Researcher: How does a small protein grip a surface where aromatic rings and leucines lie among histidines and charged groups? It must cover the greasy parts without stranding the polar ones. The target is a superoxide dismutase from Verrucomicrobiota: MDAETMTLHHDKHHAAYVNNLNKAIAPYPDLQKKSLEELLSNLDAVPAEIRTTVRNNAGGHANHSHLWKTLANPGKKPERKLSKEIDEAFGSYDKWKEEMTKCAMGIFGSGWAWFARGKDGKLFIKPYPNQDSPLMEGAKLIYGIDVWEHAYYLKYHNLRSDYVKTCLELSAW

The starting design is an 81-residue minibinder: MILFEDDDWRLEAVIEEVIRRGETRYVSLGILTDKRKGKSAVVLGHEFPTRESAEFFVMEMYEHRDILLNYGIQVYRKLNQ

Modelled complex:
Amino acid sequence: MDAETMTLHHDKHHAAYVNNLNKAIAPYPDLQKKSLEELLSNLDAVPAEIRTTVRNNAGGHANHSHLWKTLANPGKKPERKLSKEIDEAFGSYDKWKEEMTKCAMGIFGSGWAWFARGKDGKLFIKPYPNQDSPLMEGAKLIYGIDVWEHAYYLKYHNLRSDYVKTCLELSAW
Amino acid sequence: MILFEDDDWRLEAVIEEVIRRGETRYVSLGILTDKRKGKSAVVLGHEFPTRESAEFFVMEMYEHRDILLNYGIQVYRKLNQ
């Protein structure tokens, strides 16, 4: 296997969401100029024939990029400014953790519990199915918990509630 | 797929099939095994509509295996201790 073949294979894996997205928007020069956030926040303006492809691949890329950042420094807490905003919006950090837990535990099947900042600057917590993202609402991502089918928690002696509690204690901000 | 292994730990990625409303879905799981205790925990997971997407996520776990191992050990310890 030559170096050019190895490079193409490696790039294919790293860029799958990006490649699928670029392929879908290739006929649409105006869309090619948009950021990931711009595409997701205005999906109604995306042609119907590619809308699902754009939603899934842009959403997937956004969610997975954020995932690896949040896992990189376990135990890091929010900085002082964000901590004050959390206290103001939710009452306390412990109360915020309660709301995140309720959100994550309420997801049927698989999805994400997201903590985000809306266009109006207000903080919120909401559940999102599949690869949907707060970016679709023009929000900015702060912290997310990915949850999956309950059967696999039991198969490996995890409970979703314990996993969510652990994530909230460990994930980096 | 074995992502990392030493004398104490084994980090693996597996893909499991789930049938939902008559359709096959694919769940990629990062599983950490404490080799001394013989116990395992799922430390990361996600569900996909196609096997290809699930396989892509396994490759992401491999590329970020140092992050996943460090995080996963802490998840495992909290879940089992």
């Amino acid at each position: 296997m030559d170096a050019e073949t190895m490079t193409l294979h490696h790039d294919k894996h790293h860029a799958a969401y990006v490649n699928n997205l670029n392929k879908a928007i290739a006929p649409y020069p105006d869309l090619q100029k948009k950021s990931l956030e711009e595409l997701l926040s205005n999906l109604d303006a995306v042609p119907a024939e590619i809308r699902t492809t754009v939603r899934n691949n842009a959403g997937g890329h956004a969610n997975h990029s954020h995932l690896w950042k949040t896992l990189a420094n376990p135990g890091k807490k929010p900085e002082r400014k964000l901590s004050k905003e959390i206290d103001e919006a939710f009452g306390s950090y412990d109360k915020w953790k309660e709301e995140m837990t309720k959100c994550a535990m309420g997801i049927f099947g698989s999805g994400w519990a997201w903590f985000a900042r809306g266009k109006d600057g207000k903080l919120f917590i909401k559940p999102y199915p599949n690869q949907d993202s707060p970016l679709m609402e023009g929000a900015k991502l702060i912290y997310g918990i990915d949850v999956w089918e309950h059967a696999y928690y039991l198969k490996y002696h995890n409970l979703r509630s314990d996993y969510v509690k652990t994530c909230l204690e460990l994930s980096a901000w | 797929m074995i992502l990392f292994e030493d004398d104490d730990w084994r980090l693996e990625a597996v893909i499991e099939e789930v049938i939902r409303r008559g359709e096959t879905r694919y769940v990629s799981l990062g599983i950490l095994t404490d080799k001394r205790k013989g116990k395992s925990a799922v430390v990361l997971g996600h569900e996909f509509p196609t096997r290809e997407s699930a396989e892509f996520f396994v490759m992401e776990m491999y590329e970020h295996r140092d992050i996943l191992l460090n995080y996963g050990i802490q998840v495992y310890r909290k879940l089992n201790q």

Modeller: Every structure and binding outcome here is computed, not measured.

Researcher: I'm curious whether V75L, on the binder's helix, leaves the target bound more firmly.

Modeller: No, just as firmly, by prediction. Leucine keeps valine's contacts with target Tyr163 and Thr166 and reaches Leu170, but two hydrogen bonds disappear elsewhere. The starting design stays.

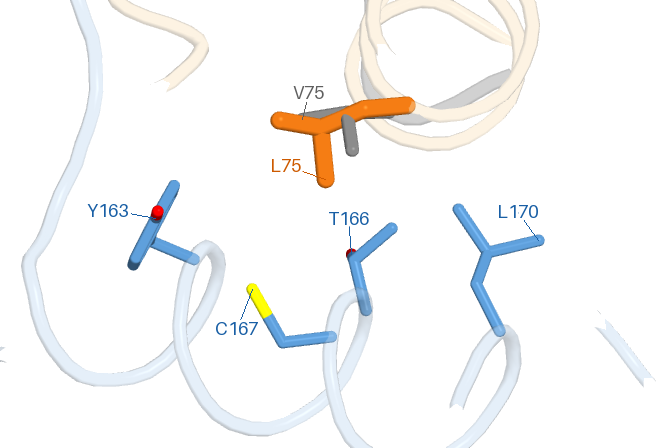
V75L beside target Tyr163, Thr166, Cys167 and Leu170, with the old side chain gray, the new one orange and target residues blue. Dashes in these pictures mark polar contacts in a single prediction; the description keeps to bonds found in a majority of the models.

Researcher: True or false: V14E, on the second strand, would boost affinity.

Modeller: False; predicted affinity stays level. Valine grazes target Tyr156, while glutamate hydrogen-bonds to it and forms a salt bridge with Lys155. Shedding water may cost what those bonds earn.

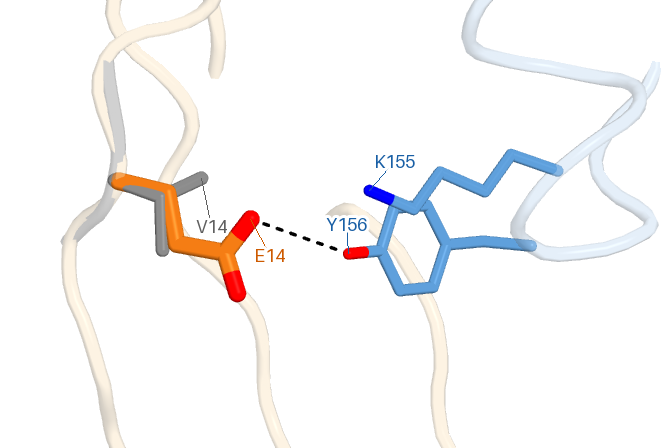
V14E with target Lys155 and Tyr156.

Researcher: Were the binder to carry E63Q in its helix, how would it fare?

Modeller: Likely on par with the start. Glutamine keeps the hydrogen bond to target His14 and rests against His10 instead of His14, so the charge seems dispensable.

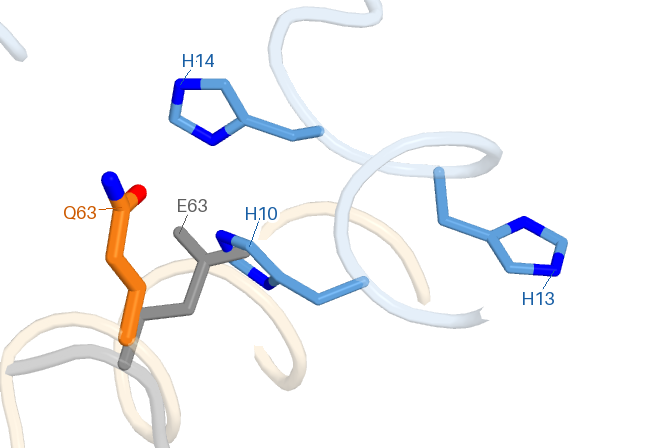
E63Q with target His10, His13 and His14.

Researcher: Does V27A, on the third strand, undermine what the binder does well?

Modeller: No, it is predicted to keep pace. Alanine still touches target Tyr152, although binder Glu16 and Glu17 lose their hold on that residue.

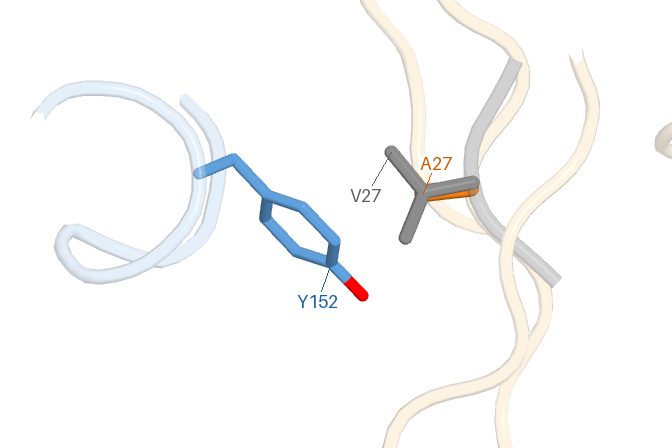
V27A with target Tyr152.

Researcher: What do the helix mutations F56I and Y71F together do to binding?

Modeller: Nothing notable; modelled binding holds steady. Ile56 keeps target Ala16 but loses His13, and Phe71 keeps target Leu71 and Leu170 but loses Pro74. Nothing is carried forward yet.

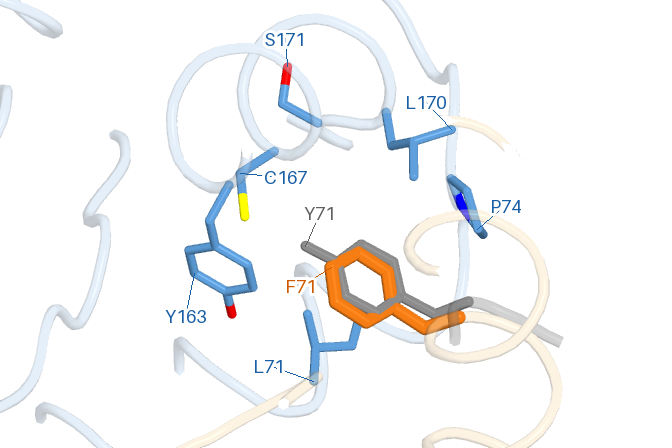
Y71F with target Leu71, Pro74 and Leu170.

Researcher: Does E60V, also in the helix, leave the target bound more firmly?

Modeller: No, less firmly, the prediction says. Glutamate hydrogen-bonds to target His64 and Trp68. Valine touches Ala15 and Trp68 but cannot accept those bonds, which probably explains the decline.

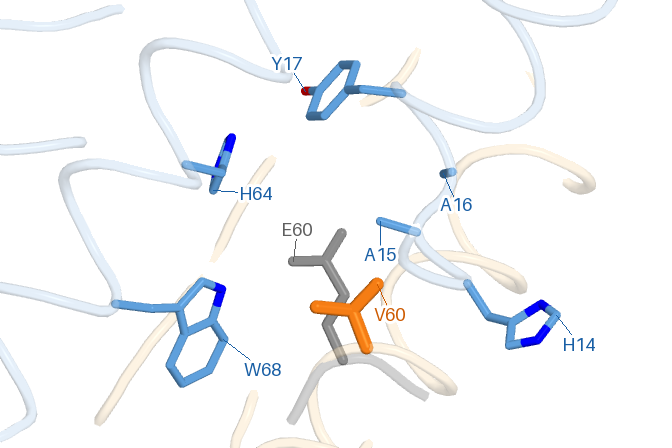
E60V with target Ala15, His64 and Trp68.

Researcher: True or false: Q74L with V75F would raise affinity.

Modeller: True, predicted affinity goes up, making this the best design so far. Leu74 covers target Pro74 and Leu170, as glutamine did, with a wholly nonpolar side chain. Phe75 extends beyond target Tyr163 and Thr166 to Cys167 and Leu170. Both plausibly suit this greasy patch, but the candidate doesn't separate their contributions.

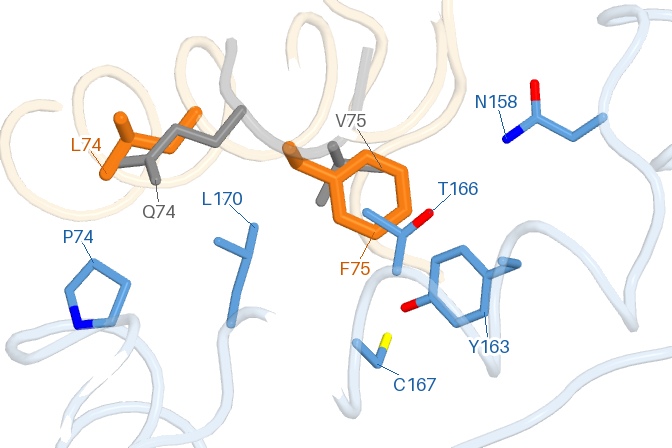
Q74L and V75F with target Pro74, Tyr163, Thr166, Cys167 and Leu170.

Researcher: Were that design to carry H64S in its helix, how would it fare?

Modeller: Likely better, so the mutation is kept. Serine lies against target Trp68, as histidine did, and adds a hydrogen bond to His13. A small polar group may fit more comfortably there, though binder Glu60 loses touch with target His64.

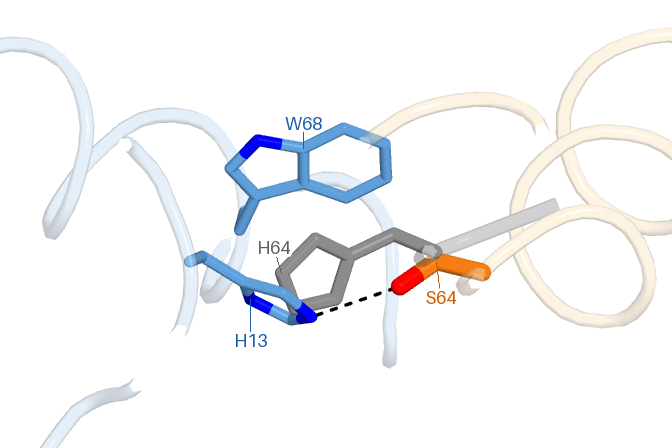
H64S with target His13 and Trp68.

Researcher: Does pairing E60V with Y71M undermine the best design so far?

Modeller: Yes, it is predicted to fare far worse, and no reliable binding arrangement emerges. Before the change, Glu60 hydrogen-bonds to target His14 and Trp68, and Tyr71 covers target Leu71, Pro74 and Leu170. E60V already hurts alone, making it a suspect, but methionine's share is unknown.

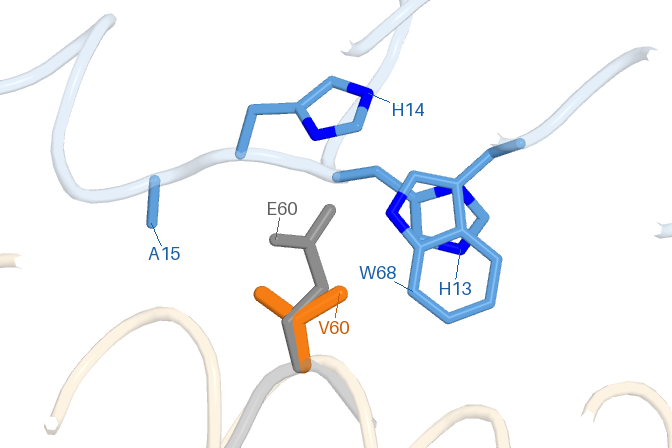
E60V, laid onto the earlier design's pose, with target His13, His14, Ala15 and Trp68.

Researcher: What does S53D, in the helix, do to binding?

Modeller: It weakens predicted binding and is dropped. Serine just brushes target Asn20, and aspartate finds no lasting partner. An unpaired charge might be costly, but the contacts don't really explain this.

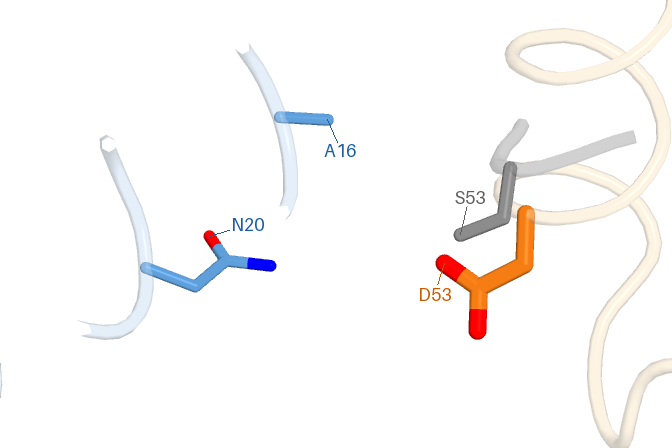
S53D with target Ala16 and Asn20.

Researcher: I'm curious whether H46Q, on the fourth strand, gives a firmer hold.

Modeller: No, the modelled hold is about the same, so histidine stays. It hydrogen-bonds to target Tyr17, His64, Gln131 and Asp146, and glutamine's amide preserves all but the Tyr17 bond.

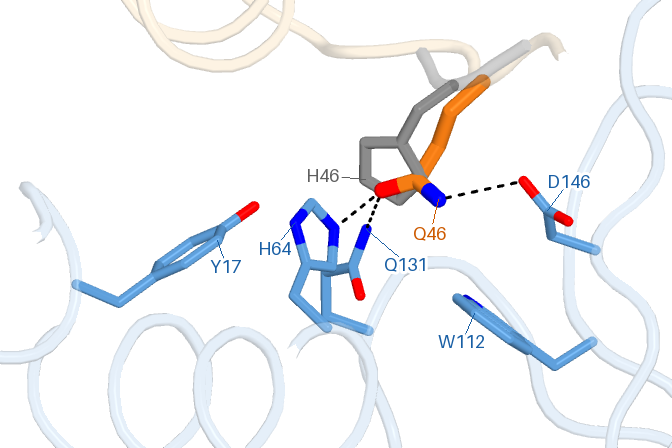
H46Q with target Tyr17, His64, Gln131 and Asp146.

Researcher: True or false: H46S would boost affinity.

Modeller: True, computed affinity rises, and this becomes the best design so far. Serine also gives up target Tyr17 while bonding to His64, Gln131 and Asp146. Since glutamine has those same partners, size may be the difference. A shorter side chain could let the strand settle closer, and binder Glu47 does gain a backbone hydrogen bond to target Gln131.

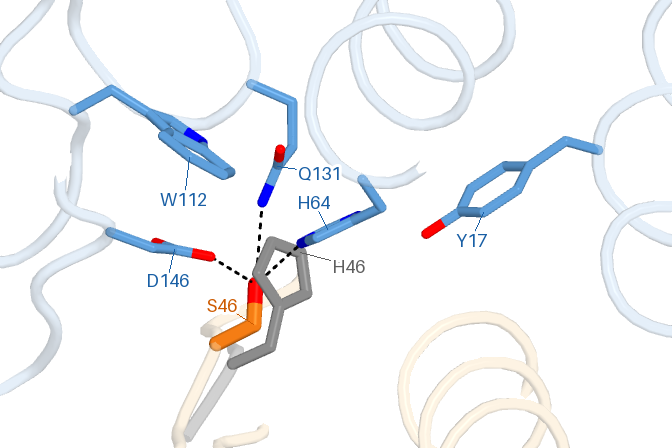
H46S with target Tyr17, His64, Gln131 and Asp146.

Researcher: How would it fare with S64H and K78L, both in the helix?

Modeller: Likely on par, so neither is adopted. The restored histidine meets target Trp68, as serine does, while Leu78 adds target Thr166 to lysine's Leu170 contact. The mutations might offset each other, or serine's advantage may have faded in this background.

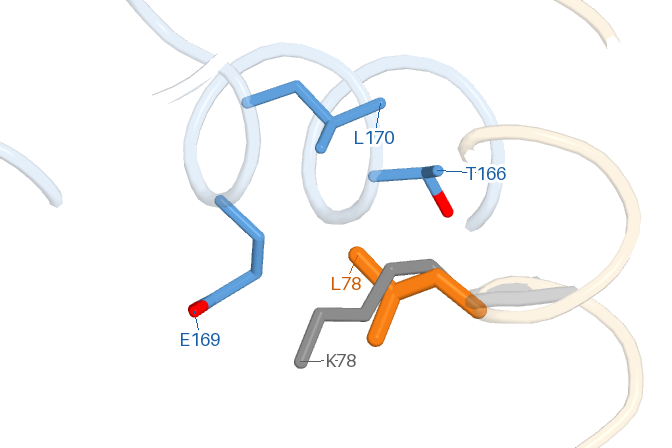
K78L with target Thr166, Glu169 and Leu170.

Researcher: Do F48L, on the fourth strand, and F75Y together undermine that design?

Modeller: Yes, predicted binding suffers. Leu48 keeps target His64 and adds Gln131, but Tyr75 retains only Tyr163 and Thr166, losing Cys167 and Leu170. A hydroxyl may be unwelcome in that patch, though either mutation could be responsible.

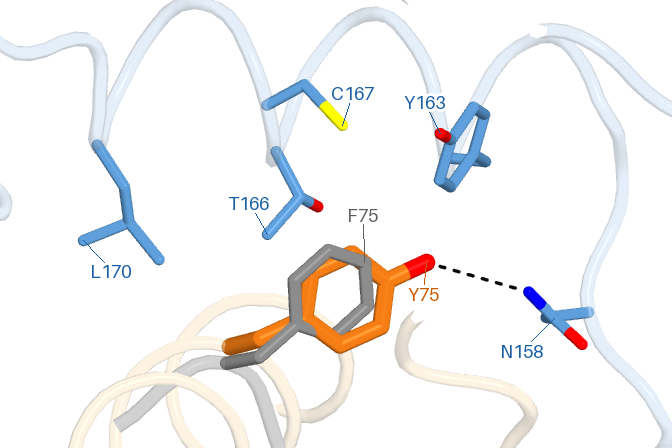
F75Y with target Tyr163, Thr166, Cys167 and Leu170.

Researcher: What does I67V, in the helix, do to binding?

Modeller: Predicted binding holds steady. Valine is one carbon shorter yet still meets target Leu71 and Ala72. Isoleucine stays.

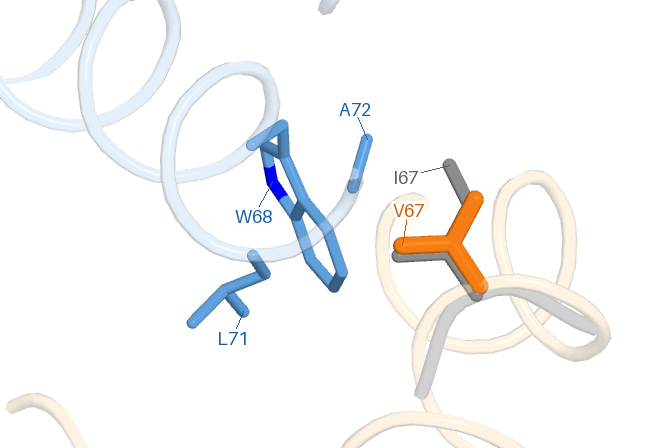
I67V with target Trp68, Leu71 and Ala72.

Researcher: Does F75L leave the target bound more firmly?

Modeller: No, less firmly in the model. Leucine keeps target Tyr163, Thr166 and Leu170 but falls short of Cys167. This isolates position 75 and suggests the larger ring fills the patch better, consistent with leucine's failure to improve on valine.

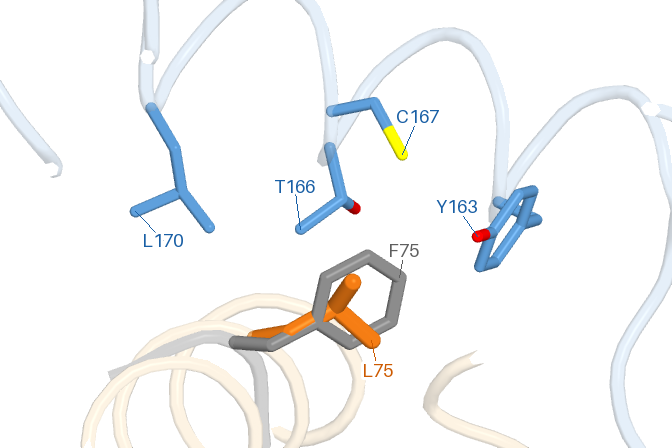
F75L with target Tyr163, Thr166, Cys167 and Leu170.

Researcher: True or false: G45Y, on the fourth strand, would raise affinity.

Modeller: False; predicted affinity falls sharply. Glycine lies just within reach of target Asp146, Trp148 and Tyr163. Tyrosine presses against Trp148, while binder Glu16, Glu17 and Val18 lose contacts with target Lys155, Tyr152 and Glu149, respectively. The ring probably lacks room and displaces the sheet.

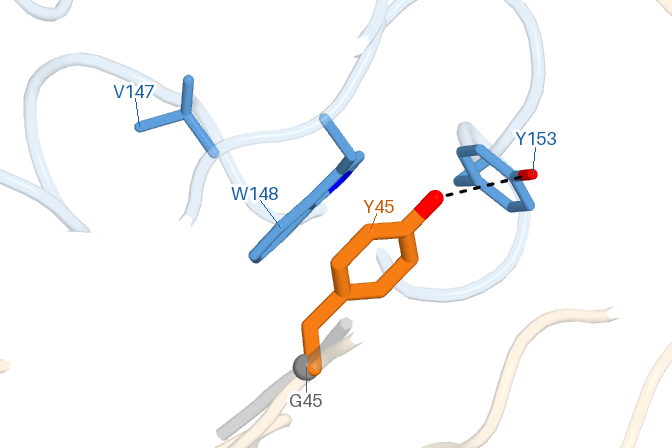
G45Y with target Val147, Trp148 and Tyr153.

Researcher: Which design is best overall?

Modeller: The one carrying H46S, H64S, Q74L and V75F, predicted to bind far better than the start, with a confidently modelled interface: MILFEDDDWRLEAVIEEVIRRGETRYVSLGILTDKRKGKSAVVLGSEFPTRESAEFFVMEMYESRDILLNYGILFYRKLNQ

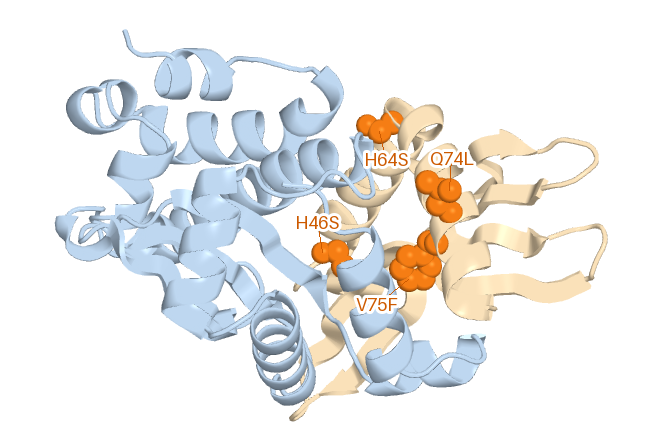
The final complex, with the target pale blue, the binder pale orange and side chains that differ from the start as orange spheres.

Researcher: So what does this target want from a binder?

Modeller: The predictions favor nonpolar coverage from the helix, especially Phe75 against target Tyr163, Thr166, Cys167 and Leu170, with Leu74 alongside. In the polar region they favor a small hydrogen-bonding serine at binder position 46, facing target His64, Gln131 and Asp146, and Glu60 bonding to target His14 and Trp68. Serine at binder position 64 is also favored, less conclusively.

The sheet covers target Trp148, Tyr152 and Tyr156 with aliphatic side chains, while binder Glu16 and Arg20 pair with target Lys155 and Glu149. Binder positions 14, 27, 63 and 67 tolerate the changes tried. The predictions argue against bulk at Gly45, aspartate at 53, valine at 60 and giving up the phenylalanine at 75.